Side-chain edits in a minibinder against Adeh_2184

The target was the probable transcriptional regulatory protein Adeh_2184 from Anaeromyxobacter dehalogenans: MGRIFETRKATMFARWNKMAKAFTRISKDIAIAVKGGGPNPDNNPALRRVLQNARHLNMPKDKVEAAIKRASGQDQQAYEVVVYEGYAPHGVAVMVETATDNVVRTVANVRMHFKNNGGNMGNTGSVAFQFRRMGVFRLAPEGIDQDALELDLIDHGLEEMGESTGEKGEKVLVIRCAFESFGQLQAALEQRKLNVLSSESEYVAQTPVQLPEEQAREVLELVDALEQDEDVQHVFHNLA

The starting design was a minibinder of 63 residues: KERFYEILKKRSDEELEAMWDLWLEYLQENPGEADLTNDDFYEELEDYFESEEAEEKLKEKLQ

Here is the predicted structure of the unmutated complex.
């Protein structure tokens, strides 16, 4: 009884915490995109993707505009993107994407998260081969002829298309390409004026690992610890 | 952060869903407020949901 009640409260708290982390992540993504391509979205595809993600997450427009201004002015925040690799318990591979202003702090903390949660941080390249870096677009499926779109987009880098379920239980159309085709597929979707909800690069597991519930929970404890770290943007893993 | 968790623990499941909707409305109505992207998120949440305004709006949503 108390455990069931606490599970619901923990789930609701996780939902709020996820929003807090998402807003922080978007702010860092804006800084990185502006440094790479300038503050004008018309000339910066990476910034356009970040702005699209911000709208989907209901980040207030003035907070987005302030982040662009900070990233382009004398008060530039310098973030370095560093990816760490390792194993969770039970042979689950983990990729940890960070955006940090202090690499020494970040590597120490990430290593400690692995150690404290039954895992081991490895060297660069130790688990990356188990993943493909892909561009991933999520679209509203309403009004889309999926078979026709799939055929059309093959010439623009599309590799995979399928339906999934969004955070609120809604149907979402998921489209994937190789990371090298990310900009090409983005342009094709923009030209067709499709309702793209989000666009991100992800490390997609090639062969998911199935685990019993208890073992999966141990892996997810590590994942949760990593995700709560302020320097961590995304955690990717091959647990199914 | 722990203070907000204690606030949530005192609420029913119906109240929790209504609080989420109120927060989304608050974000749309108060676009120039605290910098929610620098970890001030929970301070803003705590201040809002401890206010009389939020409590009145919560009651209205549950009618």
């Amino acid at each position: 009884m108390g455990r069931i009640f606490e599970t619901r409260k923990a789930t609701m708290f996780a939902r709020w915490n996820k929003m807090a982390k998402a807003f922080t992540r978007i702010s860092k993504d804006i800084a990185i995109a502006v440094k790479g391509g300038g503050p004008n979205p018309d000339n910066n595809p990476a910034l356009r993707r970040v702005l699209q993600n911000a709208r989907h997450l209901n980040m207030p427009k003035d907070k987005v505009e302030a982040a662009i201004k900070r990233a382009s002015g004398q008060d530039q925040q310098a973030y370095e993107v560093v990816v760490y690799e390792g194993y969770a318990p039970h042979g689950v591979a983990v990729m940890v994407e960070t955006a940090t202003d202090n690499v020494v702090r970040t590597v120490a903390n990430v290593r400690m998260h692995f150690k404290n949660n039954g895992g081991n941080m490895g060297n660069t390249g130790s688990v990356a081969f188990q993943f493909r870096r892909m561009g991933v677009f999520r679209l509203a499926p309403e009004g889309i002829d999926q078979d026709a779109l799939e055929l059309d987009l093959i010439d623009h880098g599309l590799e995979e298309m399928g339906e999934s379920t969004g955070e609120k239980g809604e149907k979402v159309l998921v489209i994937r390409c190789a990371f090298e085709s990310f900009g090409q597929l983005q342009a094709a979707l923009e030209q067709r004026k499709l309702n793209v909800l989000s666009s991100e690069s992800e490390y997609v597991a090639q062969t998911p690992v199935q685990l019993p519930e208890e073992q999966a929970r141990e892996v997810l404890e590590l994942v949760d610890a990593l995700e709560q770290d302020e320097d961590v943007q995304h955690v990717f893993h091959n647990l199914a | 952060k722990e203070r907000f968790y204690e606030i949530l623990k005192k609420r029913s499941d119906e109240e929790l869903e209504a609080m989420w909707d109120l927060w989304l409305e608050y974000l749309q109505e108060n676009p120039g407020e605290a910098d929610l992207t620098n970890d001030d998120f929970y301070e803003e949440l705590e201040d809002y949901f401890e206010s009389e305004e939020a409590e009145e709006k919560l009651k209205e949503k549950l009618q």

The site was mostly helical. Target Met12, Phe13, Trp16, Met19, Ala20 and Phe23 formed a nonpolar surface, accompanied by polar Asn17, Thr24 and Ser27 and basic Arg8, Lys9, Arg15 and Lys21. The site also took in residues from Asn58 to Arg70, along with Tyr79 and Glu230 in loops. All structures and outcomes here were computed, not measured.

1. Binding was evaluated for P31Y, in a binder loop, which was predicted to hurt it. Neither the starting design nor the variant could be placed reliably on the target, so contacts offered no explanation. The starting design remained the running best.

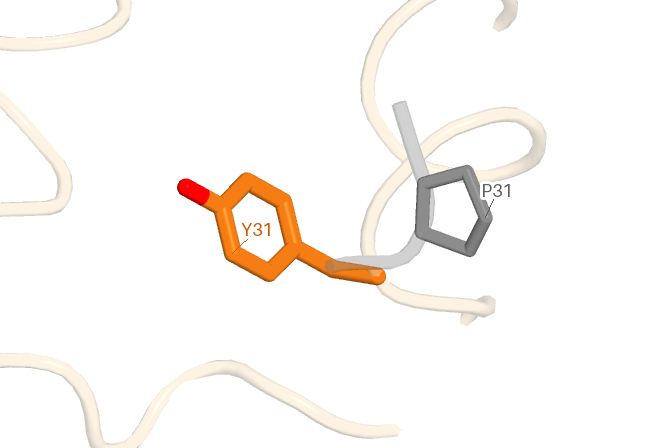
P31Y is shown with the old binder overlaid on the new pose, old side chain gray and new orange; no target residue (blue in other close-ups) is near enough to draw. Each close-up shows one of several predicted models, with close polar atoms joined by dashes; the text goes by what most predictions agree on, which may be fewer bonds.

2. In the D13Y variant, the predicted interaction with the target was about the same. Exchanging an acid for an aromatic ring in helix 2 left the binder's placement uncertain, and the edit was not kept.

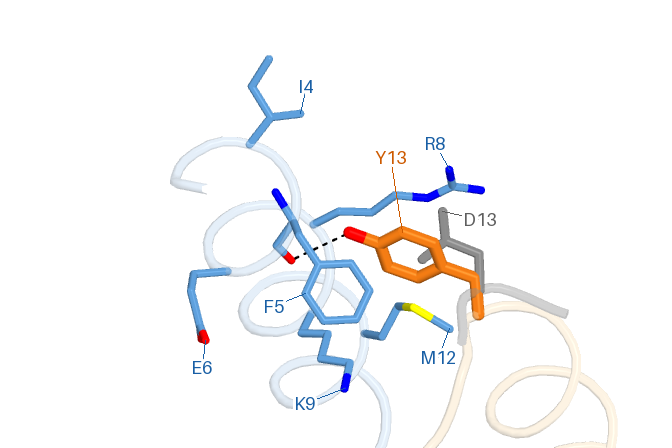
D13Y is shown with target Phe5, Arg8, Lys9 and Met12.

3. Y5L/L24N in the binder was expected to raise affinity. The binder now took a well-defined position, with its Leu5, in helix 1, against target Phe13 and its Asn24, in helix 2, just grazing target Met19. Leucine offers a suitable nonpolar surface for an aromatic ring, but this step could not separate the two edits. Both entered the running best.

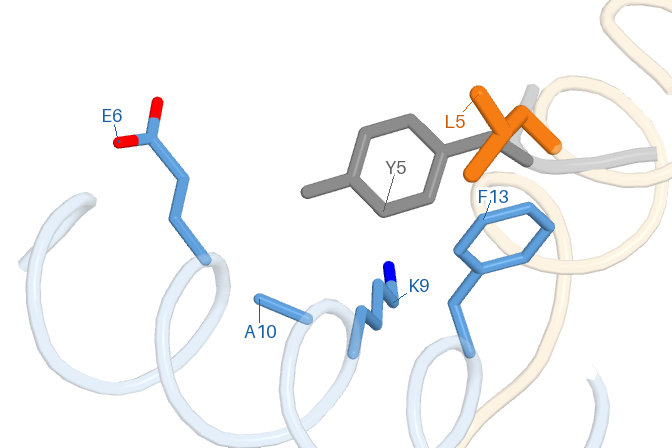
Y5L is shown with target Glu6, Lys9, Ala10 and Phe13.

4. Binding was evaluated for F41I, which hurt it severely in the prediction. Binder Phe41, in helix 3, had rested against target Met19, Ala20 and Phe23; with isoleucine, no reliable binding arrangement emerged. The smaller, branched side chain probably could not cover this nonpolar patch as the ring had. Phe41 was retained.

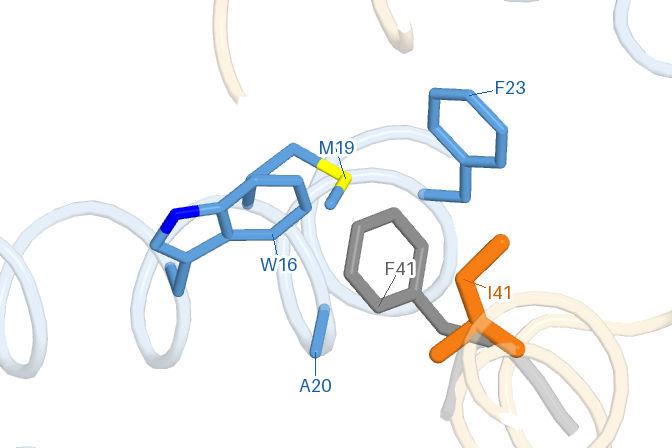
F41I is shown with target Trp16, Met19, Ala20 and Phe23.

5. In the L16E variant, the modelled interaction was greatly weakened. Binder Leu16, in helix 2, had lain against target Lys9 and Met12, whereas the variant could not be positioned with confidence. The cost of burying a carboxylate probably outweighed any attraction to the lysine. Leu16 stayed.

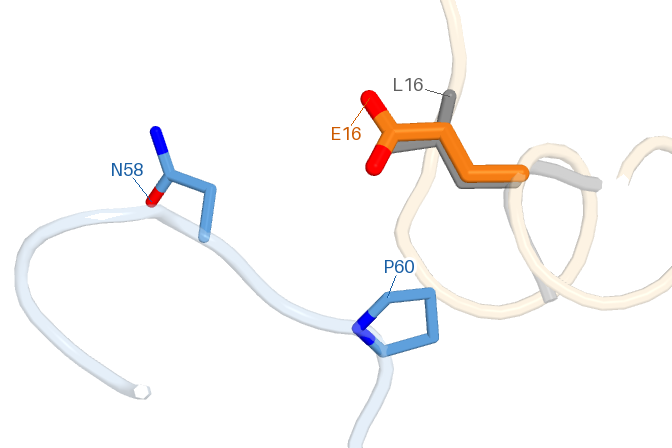
L16E is shown with target Asn58 and Pro60, the old binder overlaid on the new pose.

6. Y42F was expected to raise affinity greatly. Binder Tyr42, in helix 3, had touched target Phe13 and Ala20 and hydrogen-bonded to Asn17. Phe42 gave up that bond but packed against all three and target Trp16. Binder Leu16, Met19 and Leu27 also gained contacts with target Arg8, Trp16 and Met19, respectively. Removing the hydroxyl may have let the ring settle more closely, a fit worth more than the hydrogen bond. This variant became the running best.

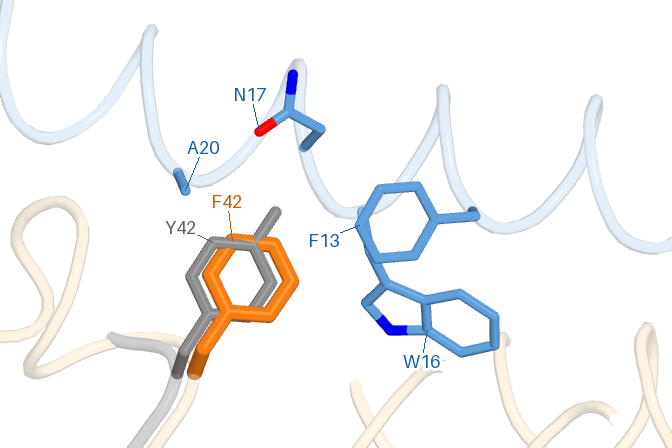
Y42F is shown with target Phe13, Trp16, Asn17 and Ala20.

7. Binding was computed for L8M, which neither helped nor hurt. In helix 1, methionine kept leucine's contacts with target Phe13 and Trp16 and added Met12, while a salt bridge to target Arg8 passed from binder Glu17 to Asp13. Either nonpolar side chain seemed adequate, and Leu8 was kept.

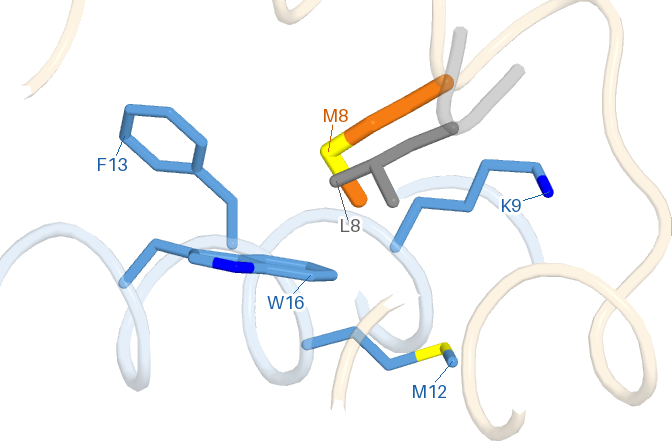
L8M is shown with target Lys9, Met12, Phe13 and Trp16.

8. In the R11D variant, the predicted interaction was much weaker. Binder Arg11, in a loop, had made a backbone hydrogen bond to target Lys9, and the variant had no dependable placement. A backbone bond alone did not explain the preference, although reversing the charge may have disturbed the loop. Arg11 was retained.

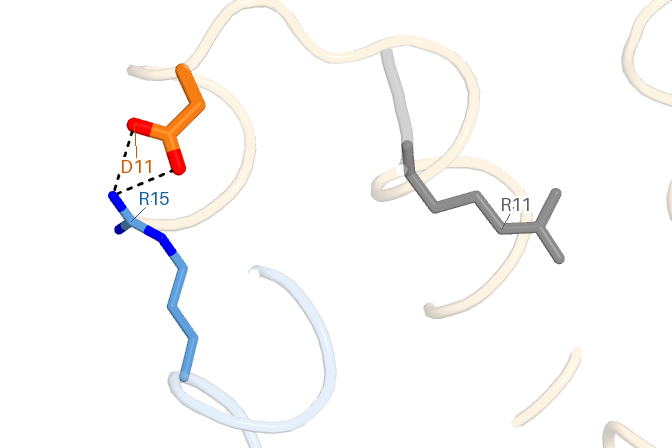
R11D is shown with target Arg15, the old binder overlaid on the new pose.

9. L27Y was expected to lower affinity, though with some doubt. Binder Leu27, in helix 2, had contacted target Met19, Phe23 and Pro60. Tyrosine kept the last two but exchanged Met19 for Lys63, and binder Leu16 and Glu17 lost their contacts with target Arg8. The larger ring may have shifted the helix. The edit was set aside.

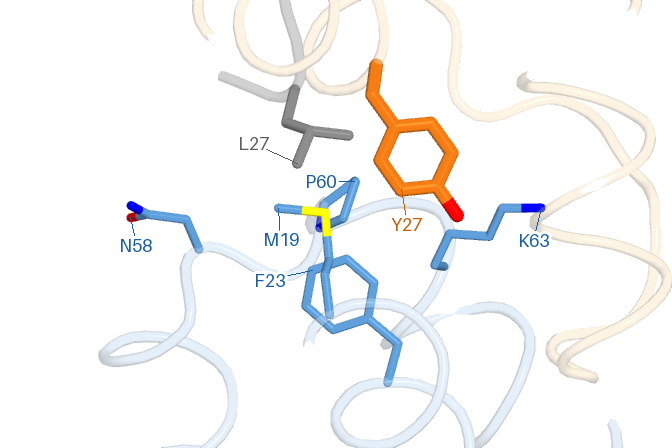
L27Y is shown with target Met19, Phe23, Pro60 and Lys63.

10. Binding was evaluated for L27M/G32W, which was predicted to hurt it. Binder Met27 kept leucine's partners. In the following loop, Trp32 preserved glycine's backbone hydrogen bond to target Lys63, leaned on that residue and added a backbone bond to target Asp62. Against these and other gains, the binder lost contacts with target Arg8, Trp16 and Pro60. Neither edit could be blamed individually, and neither was kept.

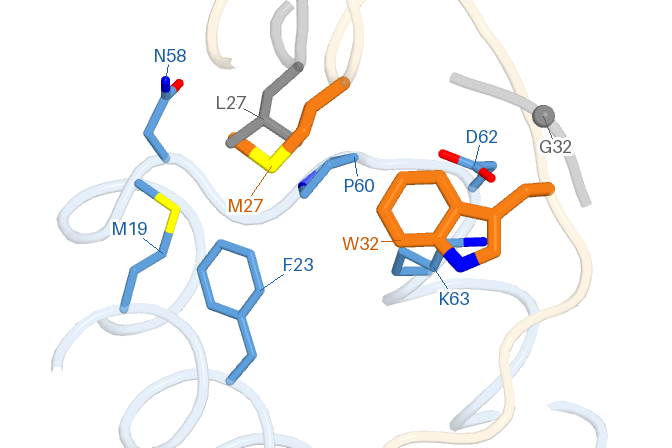
L27M/G32W is shown with target Met19, Phe23, Pro60, Asp62 and Lys63.

11. In the P31V variant, the computed interaction was weakened. Binder Pro31 had rested on target Pro60, but valine found no lasting partner. Nearby, binder Glu33 lost its backbone bond to target Lys63, and binder Asp35 its salt bridge to target Arg70. Since tyrosine had also fared worse here, proline's rigidity may have helped shape the loop. Pro31 stayed.

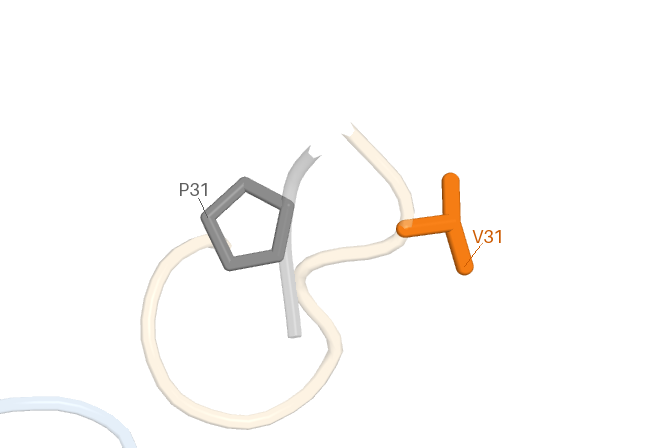
P31V is shown with the old binder overlaid on the new pose and no target residue near enough to draw.

12. L5Y, a return to the starting residue, was expected to lower affinity. Binder Leu5 had contacted target Phe5 and Phe13; tyrosine met target Lys9 and Phe13. Contacts with target Lys9 were rearranged, with binder Arg11 and Leu16 losing theirs and the binder's own Lys9 bringing a like charge close. The bulkier ring may have displaced helix 1. This supported a contribution from Y5L in step 3, and Leu5 was kept.

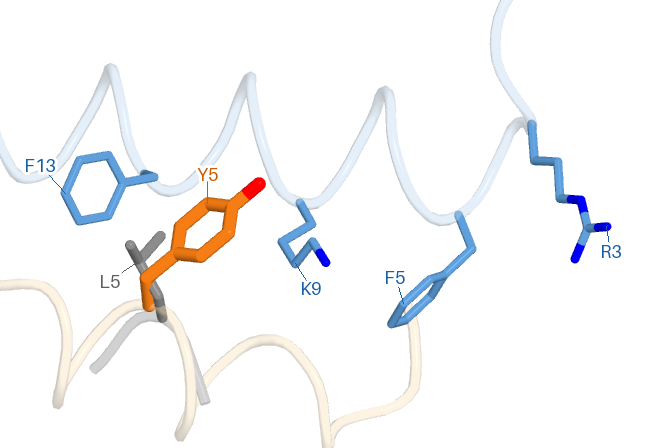
L5Y is shown with target Arg3, Phe5, Lys9 and Phe13.

13. Binding was modelled for K1R, which hurt it. At the binder's amino terminus, both residues touched target Phe13 and hydrogen-bonded to Asn17, so local contacts did not explain the difference. Elsewhere, binder Met19 and Phe41 lost contact with target Trp16 as binder Phe49 gained it, suggesting a shift in seating. Lys1 remained.

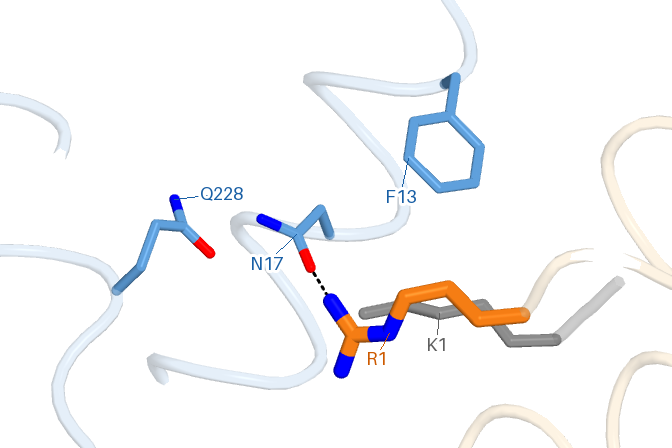
K1R is shown with target Phe13, Asn17 and Gln228.

14. In the N38Y variant, the predicted interaction was sharply weakened. Binder Asn38, in helix 3, had sat against target Thr24 with a backbone hydrogen bond. Tyrosine kept that bond, reached target Asn17, Ala20 and Lys21, and hydrogen-bonded to Asn17. Binder Lys1, however, lost its hold on target Phe13 and Asn17. The large ring probably made its contacts at the expense of better ones, and the edit was dropped.

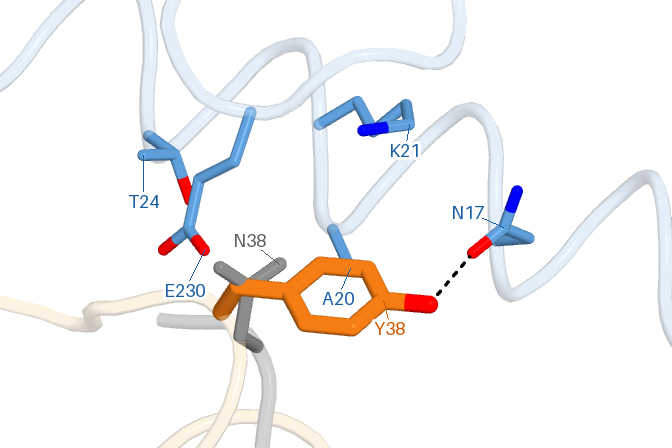
N38Y is shown with target Asn17, Ala20, Lys21, Thr24 and Glu230.

15. D35F was expected to raise affinity. Binder Asp35, in a loop, had formed a salt bridge with target Arg70. Phenylalanine instead lay against target Phe23 and Lys63 and made a backbone hydrogen bond to Ser27. Binder Ala34 gained contacts with target Ala66 and Ala67, and binder Leu36 with target Arg70, although binder Leu27 left target Met19 and Phe23. Broader nonpolar packing by the loop apparently outweighed the losses. The edit joined the running best.

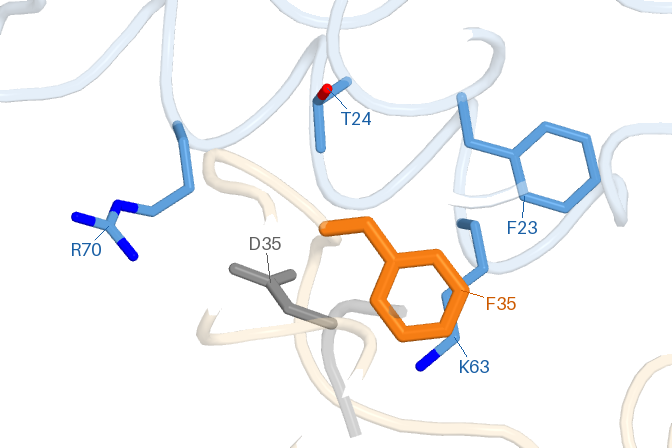
D35F is shown with target Phe23, Thr24, Lys63 and Arg70.

The best design overall carried Y5L/L24N/D35F/Y42F and ranked far above the start in predicted binding: KERFLEILKKRSDEELEAMWDLWNEYLQENPGEAFLTNDDFFEELEDYFESEEAEEKLKEKLQ

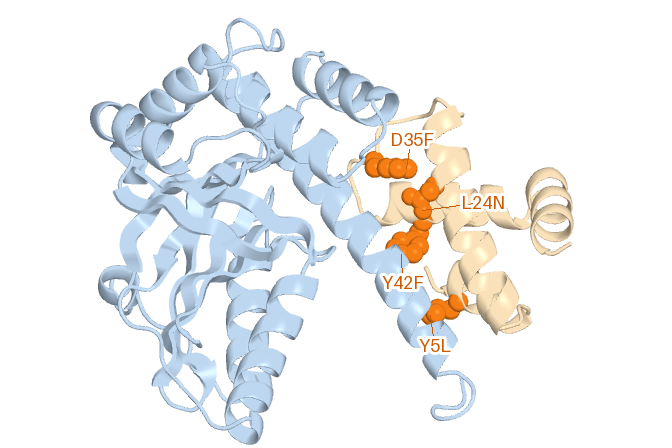
The whole final complex is shown with the target pale blue, the binder pale orange and side chains that differ from the start as orange spheres.

The predictions favored a binder that covered the target's nonpolar surface from Met12 to Phe23 with closely fitting side chains. Phenylalanine was preferred at binder positions 35, 41 and 42, even at the price of a salt bridge or hydrogen bond. Leucine suited positions 5, 16 and probably 27, while position 8 accepted leucine or methionine. Binder Phe4, Trp20, Trp23 and Leu45 also surrounded target Trp16 but were never varied.

Around that core, the predictions favored keeping the binder's Lys1, Arg11, Pro31 and small, polar Asn38. The changes to avoid were acids at positions 11 and 16, isoleucine in place of the ring at 41, and tyrosine at 5, 31, 38, 42 and probably 27. Added bulk was best judged across the whole interface, because new local contacts often came with losses elsewhere.